The target was a DNA-binding protein from Streptosporangiales, or possibly one domain of it: MPARRLVTALVRPPLRLDAGRVHGPGLPPPVVAAVDRLRAELAEAPFRAPTADRLGELGLTPPVLAVAERAGTILRLPGDIVLLPGADRAALRVLHDLPQPFTVGRAREALDAPRRVTIALLEHLHRQGRTERLPEGHRVPEDEQPGD

The starting binder was a nanobody, numbered here sequentially along its chain: QVQLVESGGGLVQTGGSLRLSCAASGRTNILGVMGWFRQAPGKEREFVSSIQLFEGNTFYANSVKGRFTISRDNAKNTVYLQMNSLKAEDTAVYYCAAVFVIPLNPRAPSEYTYWGQGTQVTVSS

Predicted complex (target, then binder):
């Protein structure tokens, strides 16, 4: 693993950003508009990622998605799953509240998400070490609990 | 969907204290951040404070640091704003706001999905 000597010095808190003097280029207007439409789409159903056809209708084409992802304005998962930033942490909180271990079916119900999105979120969290796979399902380890 | 209801506003003298409450109901387990904004007559709505419900991190506008404290009661799905050493310039309608993901810019009202109706705080003298 790389040494930690640069991590502390490279903290970039949003608290230092000047609203009129952002340290970095502003997003192109088409990207902003598309991300705004995505935010509206997911406002009350944060885990119901749009289908591929719907992403096109919202203007979230592959070039737009690449720019938005680089800017941190979307969360992109394998299988063309597009969610808002922090949806993975929100999902972890929901999964933590389930009886452990849990099945994909139970997770899908709790997230109110399509099965494809549920699987993508679980795979993502597993790769991050935030959930474990077991013969009987999945679990959130105690040391990953969100603070209560 | 989430509903937010503020309470605790009122009239108080300069130097006094007041505690605002914001009760969340509905699908509250997906909320990531709650916070407070305020709007005085003739002014833009401005950020006051926010709390990351998961991590416990708190943020404050410079104008309220050291005087206001945001906190959360997980059992009640409620956040509080304890306002001490109140000044005339704190007079405003205070709005509770919430969103399920951590905002890139917590000061921007556009980052928040859910809003309460507002509660009036008036600081006299």
């Amino acid at each position: 693993m790389p040494a930690r000597r640069l991590v502390t010095a490279l903290v970039r808190p949003p608290l230092r950003l000047d609203a009129g003097r952002v340290h970095g280029p502003g997003l192109p207007p088409p990207v902003v508009a598309a991300v705004d439409r995505l935010r509206a789409e997911l406002a009350e159903a944060p885990f119901r990622a749009p289908t591929a056809d719907r992403l096109g209708e919202l203007g979230l084409t592959p070039p737009v998605l690449a720019v938005a992802e680089r800017a941190g304005t979307i969360l992109r998962l394998p299988g063309d799953i597009v969610l808002l930033p922090g949806a993975d942490r929100a999902a972890l909180r929901v999964l933590h509240d389930l009886p452990q271990p849990f099945t994909v079916g139970r997770a899908r119900e709790a997230l109110d998400a399509p099965r494809r999105v549920t699987i993508a979120l679980l795979e993502h969290l597993h790769r991050q070490g935030r959930t474990e796979r077991l013969p009987e399902g999945h679990r959130v380890p105690e040391d990953e609990q969100p603070g209560d | 969907q989430v509903q937010l209801v503020e309470s605790g506003g009122g009239l108080v003298q300069t130097g006094g204290s007041l505690r605002l409450s914001c009760a969340a109901s509905g699908r509250t387990n997906i909320l990531g951040v709650m916070g407070w904004f305020r709007q005085a007559p003739g002014k833009e709505r401005e950020f006051v404070s926010s709390i990351q419900l998961f991590e416990g991190n708190t943020f404050y506008a410079n104008s309220v640091k050291g005087r206001f404290t945001i906190s959360r009661d997980n059992a009640k799905n409620t956040v509080y704003l304890q306002m001490n050493s109140l000044k005339a310039e704190d007079t405003a309608v205070y709005y509770c706001a919430a969103v399920f993901v951590i905002p890139l810019n917590p000061r921007a009202p556009s980052e928040y999905t859910y809003w309460g109706q507002g509660t009036q705080v008036t600081v006299s003298s």

The site combined helices and loops. The binder's CDR3 rested F100 against target L42, A43, P46 and L84, while in CDR2, F54 met target R93 and P146 and E55 formed a salt bridge with target R89. All structures, and every gain, loss or lack of change described below, were computed rather than measured.

## Trial 1: position 59

Swapping F to Y at position 59 in CDR2 left predicted binding essentially unchanged. Neither ring held a steady target contact, although the pose shifted and binder T113 reached target E44. The starting design remained the running best.

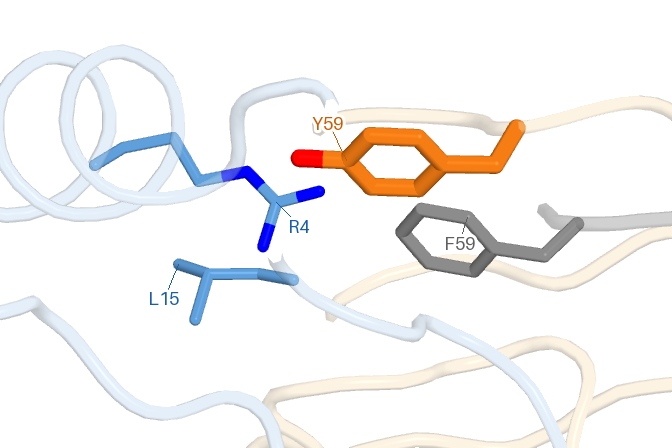
F to Y at position 59, with the old side chain gray, the new one orange, and target R4 and L15 blue. Only one of the repeated predictions is pictured each time, with dashes for its possible hydrogen bonds; the text goes by what most predictions agree on, which may be fewer bonds.

## Trial 2: position 27

With R to M at position 27 in CDR1, the modelled interaction got weaker. Arginine had only grazed target F47, A110 and L111, and the discarded variant could not be placed reliably, leaving the cause unclear.

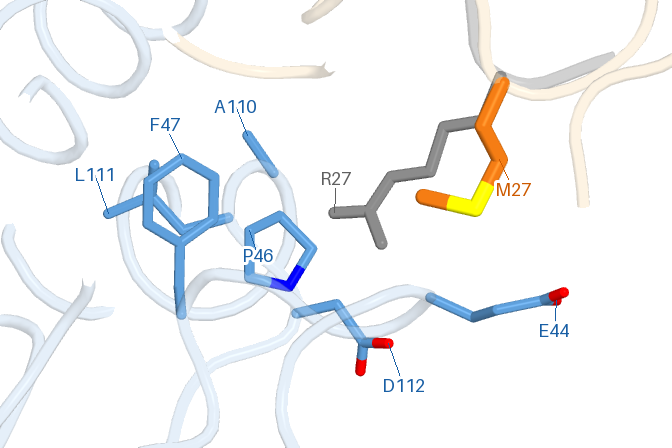
R to M at position 27, overlaid on the earlier pose, with target F47, A110 and L111.

## Trial 3: position 107

The swap of R to V at position 107 in CDR3 was expected to leave affinity about the same and was not kept. The pose moved, but neither residue engaged the target consistently.

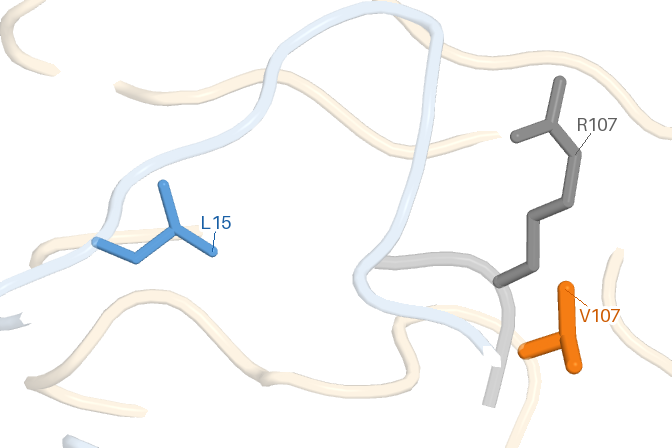
R to V at position 107, with target L15.

## Trial 4: position 31

Changing L to H at position 31 in CDR1 reduced predicted binding, so leucine stayed. It had no lasting target contact and the variant had no dependable pose, so contacts did not explain the loss.

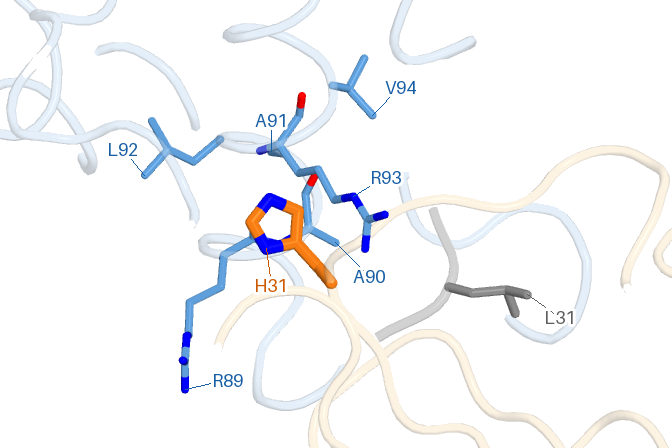
L to H at position 31, overlaid on the earlier pose, with target residues R89 through V94.

## Trial 5: positions 31, 53 and 101

Together, L to I at position 31, L to W at position 53 and V to K at position 101 weakened the modelled interaction. Of the original residues, only V101 in CDR3 had touched the target, at L84 and P85. Lysine may have suited that nonpolar patch poorly, but the pose was uncertain and no swap could be singled out. All were dropped.

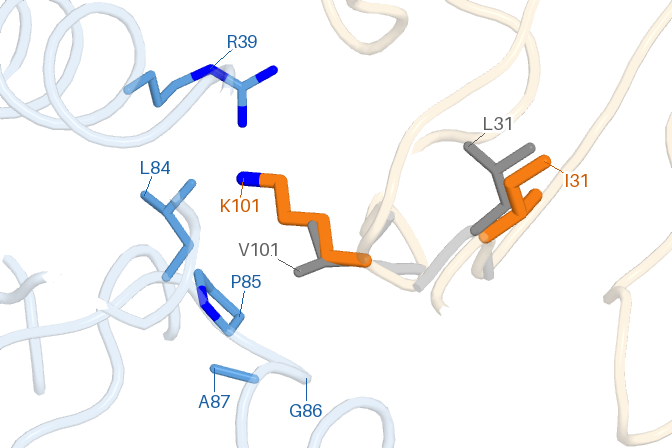
V to K at position 101 and L to I at position 31, overlaid on the earlier pose, with target R39, L84 and P85.

## Trial 6: position 101

Predicted binding improved with V to Y at position 101, giving a new running best. In a shifted pose, tyrosine kept the contact with target L84 and exchanged P85 for R39, while binder Q1 hydrogen-bonded to the backbone of target E44. The larger ring plausibly offered a surface suited to both leucine and arginine.

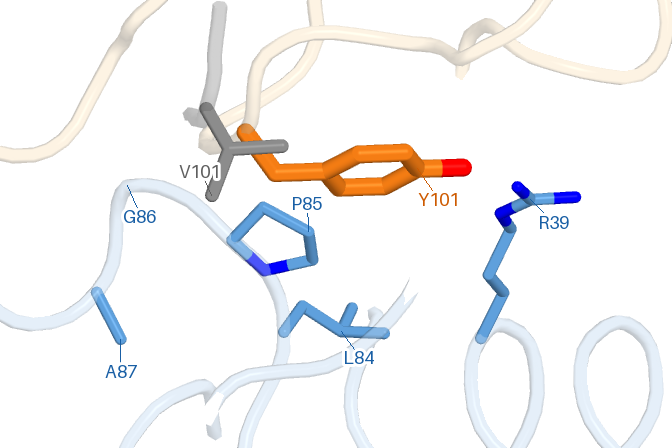
V to Y at position 101, with target R39, L84 and P85.

## Trial 7: position 29

The modelled interaction got much stronger with N to R at position 29 in CDR1, which was carried forward. Asparagine had leaned on target V94; arginine lay against target R93 and formed a salt bridge with D97, suggesting that its reach and charge mattered. As the pose moved, binder I102 also gained packing and a backbone hydrogen bond with target P85.

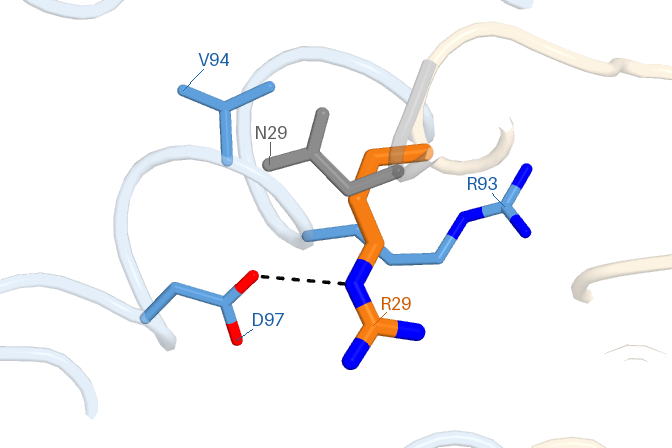
N to R at position 29, with target R93, V94 and D97.

## Trial 8: positions 32, 53 and 104

Combining G to V at position 32, L to W at position 53 and L to P at position 104 was expected to enhance affinity, and all entered the running best. In CDR1, V32 reached target G86, where glycine had made no contact. In CDR2, W53 settled against target R93, which leucine had only brushed. In CDR3, position 104 moved from target T73 to R39.

The pose shifted too: binder R27 hydrogen-bonded to the backbone of target A110 and L111, while binder Q1 and F54 lost target E44 and R93, respectively. The gain could not be assigned to any one swap.

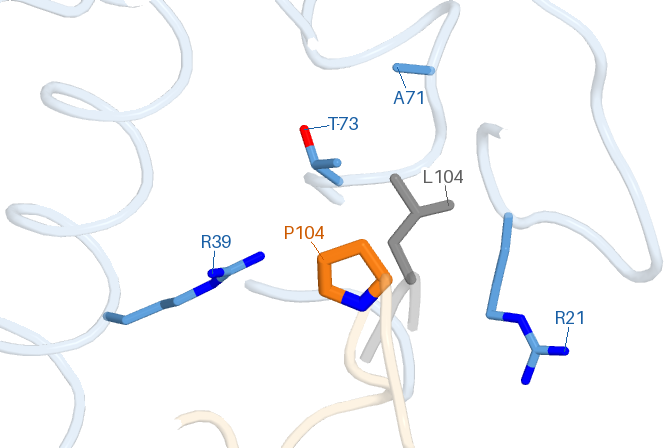
L to P at position 104, with target R39 and T73.

## Trial 9: positions 27, 54 and 100

A variant with R to P at position 27, F to Y at position 54 and F to Y at position 100 showed reduced predicted binding and was set aside. Binder Y54 hydrogen-bonded to target E144, and binder Y100 to the backbone of target R39, but proline lost arginine's bonds to target A110 and L111. That loss may have outweighed the additions, though the swaps were not separated.

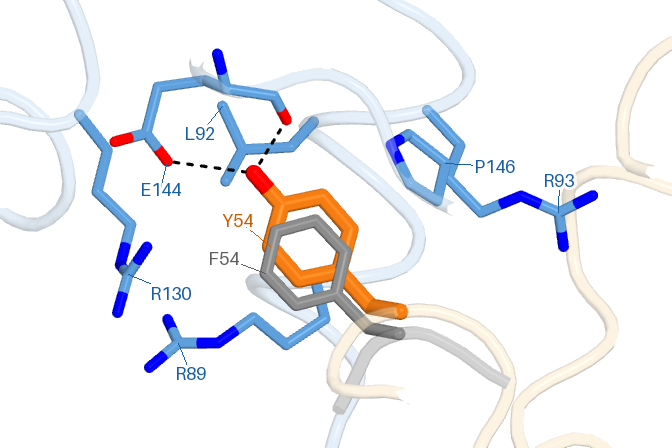
F to Y at position 54, with target R89, L92, E144 and P146.

## Trial 10: position 52

Swapping Q to E at position 52 in CDR2 made little difference to the modelled interaction, and glutamine stayed. Neither residue had a stable target partner. Binder R27 lost its bond to target A110 without evident cost.

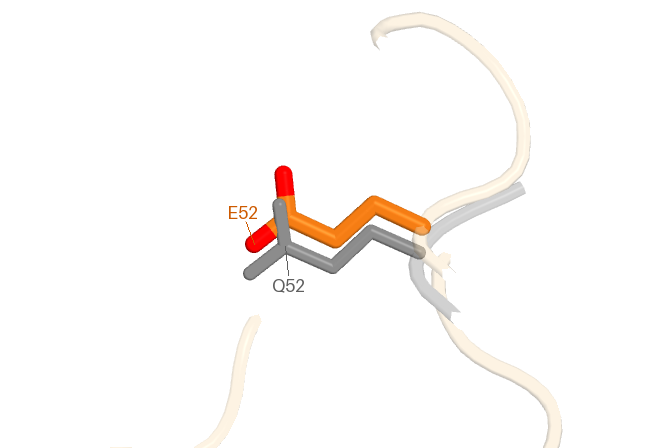
Q to E at position 52, with no target residue near enough to draw.

## Trial 11: position 104

Predicted binding was effectively unchanged by P to D at position 104, so proline remained. Aspartate replaced packing against target R39 with a salt bridge to it. The cost of stripping water from the charges may have offset their attraction.

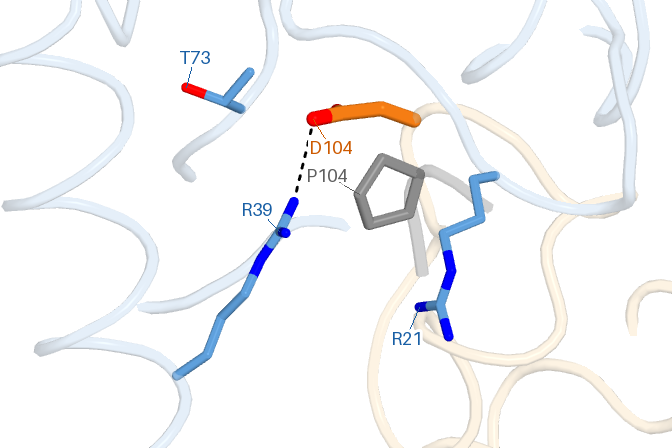
P to D at position 104, with target R21, R39 and T73.

## Trial 12: position 102

After I to P at position 102 in CDR3, the modelled interaction got far weaker, and the swap was rejected. Proline still touched target P85 but lost the backbone hydrogen bond to it, along with the contact with target G86. Proline has no backbone NH to donate, which probably explained much of the decline.

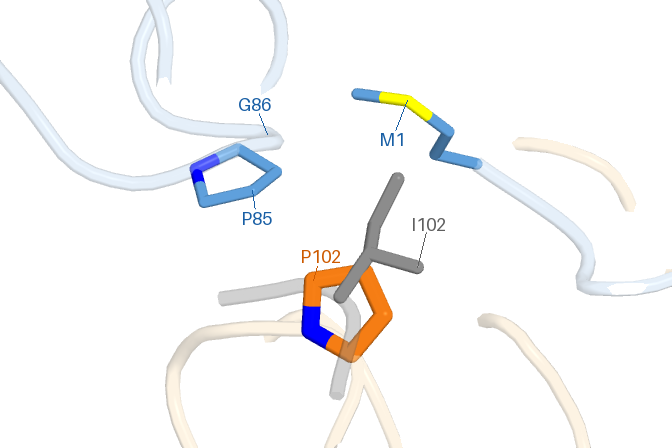
I to P at position 102, with target P85 and G86.

## Trial 13: position 30

Changing I to A at position 30 in CDR1 improved predicted binding and updated the running best. Isoleucine had rested on target P46, whereas alanine met F47. Binder F100 exchanged target L42 and A43 for E44, and binder R27 lost its bond to target A110. The smaller side chain may have let the loops fit together more comfortably.

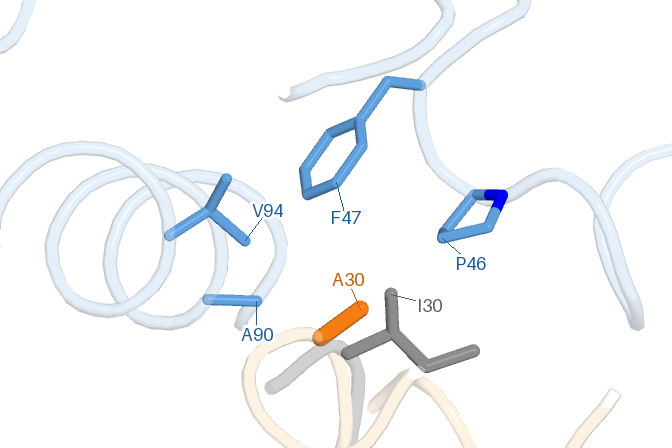
I to A at position 30, with target P46 and F47.

## Trial 14: position 32

The swap of V to M at position 32 was expected to reduce affinity, so valine was retained. Methionine reached target R89 and A90 instead of G86. Its long, flexible chain perhaps fitted less well than compact valine, despite new contacts elsewhere.

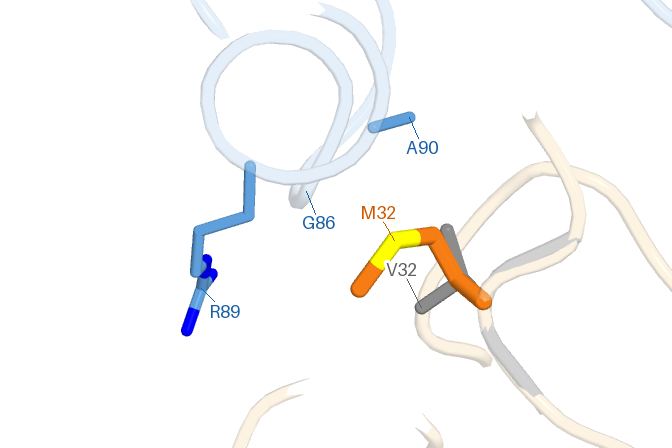
V to M at position 32, with the old binder overlaid on the new pose, beside target G86, R89 and A90.

## Trial 15: position 29

With R to Q at position 29, predicted binding was reduced, and arginine stayed. Glutamine preserved the packing against target R93, V94 and D97, but the salt bridge to D97 became a hydrogen bond. The charge pair therefore seemed worth more than any repulsion from nearby target R93.

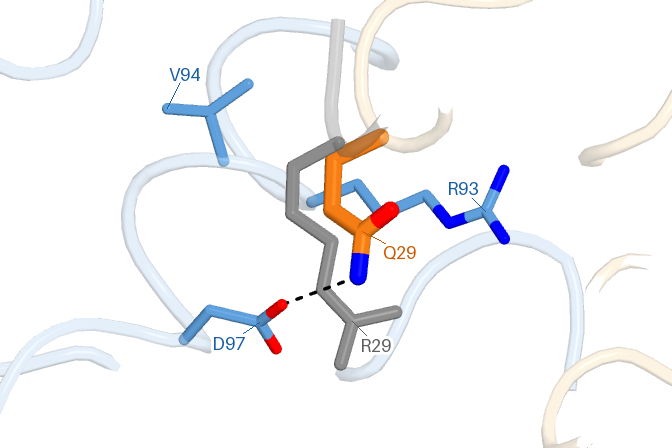
R to Q at position 29, with target R93, V94 and D97.

## Trial 16: position 114

Changing Y to V at position 114 in CDR3 sharply reduced predicted binding and was not adopted. Tyrosine had only skimmed target A43 and E44; valine made no steady contact, and binder F100 lost target E44. These small differences hardly explained so large an effect, though the ring may have supported the loop's shape.

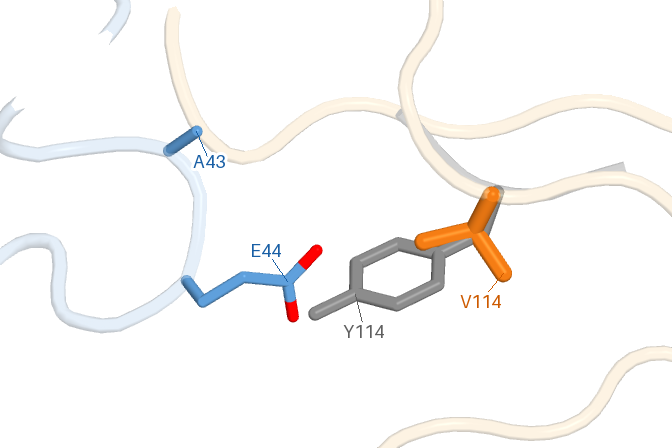
Y to V at position 114, with target A43 and E44.

## Trial 17: position 111

The modelled interaction held about level with E to G at position 111 in CDR3, leaving the running best as it was. Glutamate's initial salt bridge to target R39 had already faded to a marginal contact, so glycine apparently removed little.

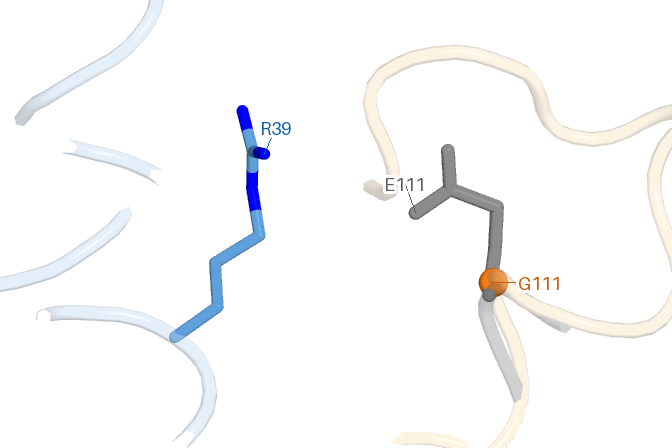
E to G at position 111, with target R39.

## Trial 18: positions 27, 54 and 113

Introducing R to W at position 27, F to W at position 54 and T to Y at position 113 made the modelled interaction weaker, and none was kept. Binder W27 lay against target P46, F47 and L111 but lacked arginine's hydrogen bond to the L111 backbone. Binder W54 spread onto target R93, E144 and Q145, and Y113 in CDR3 hydrogen-bonded to target E44. The pose shifted, separating binder A30 from target F47. The added bulk may have disturbed the fit, although no swap was tested alone.

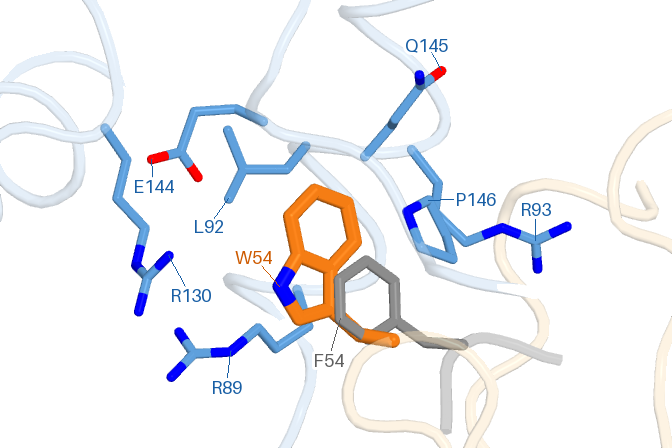
F to W at position 54, with target R89, R93, E144 and P146.

## The resulting design

The overall best came from trial 13, with predicted binding far stronger than at the start: QVQLVESGGGLVQTGGSLRLSCAASGRTRALVVMGWFRQAPGKEREFVSSIQWFEGNTFYANSVKGRFTISRDNAKNTVYLQMNSLKAEDTAVYYCAAVFYIPPNPRAPSEYTYWGQGTQVTVSS

It carried the new residues R29, A30, V32, W53, Y101 and P104, and its interface was predicted with confidence.

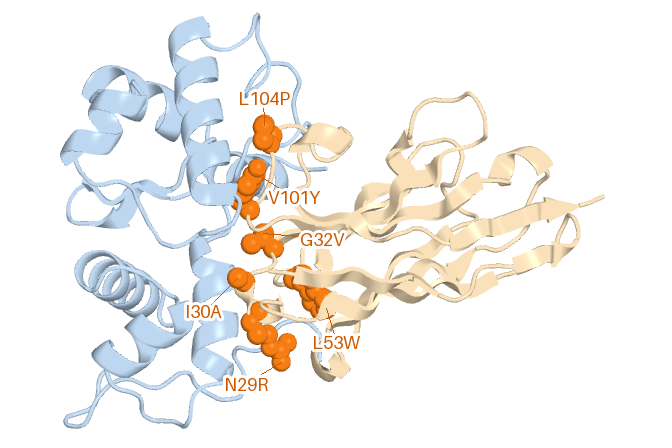
The final complex, with the target pale blue, the binder pale orange and side chains that differ from the start as orange spheres.

The predictions favored a long, positive side chain at binder position 29 to pair with target D97, a small one at 30 beside target F47, and an aromatic one at 101 against target R39 and L84. They also favored a free backbone NH at 102 for target P85, and tyrosine at 114. Binder V32, W53 and P104 helped as a group, meeting target G86, R93 and R39. Around them, binder R27 bonded to the backbone of target L111, binder E55 paired with target R89, and the binder's F54 and F100 rings supplied packing.

The predictions disfavored proline at binder position 102, valine at 114, neutral amides at 29, histidine at 31 and methionine at 27 or 32. Swaps at positions with little or no target contact brought no gain at 52, 59, 107 or 111, and extra rings or hydrogen bonds did not help when established contacts were lost alongside them.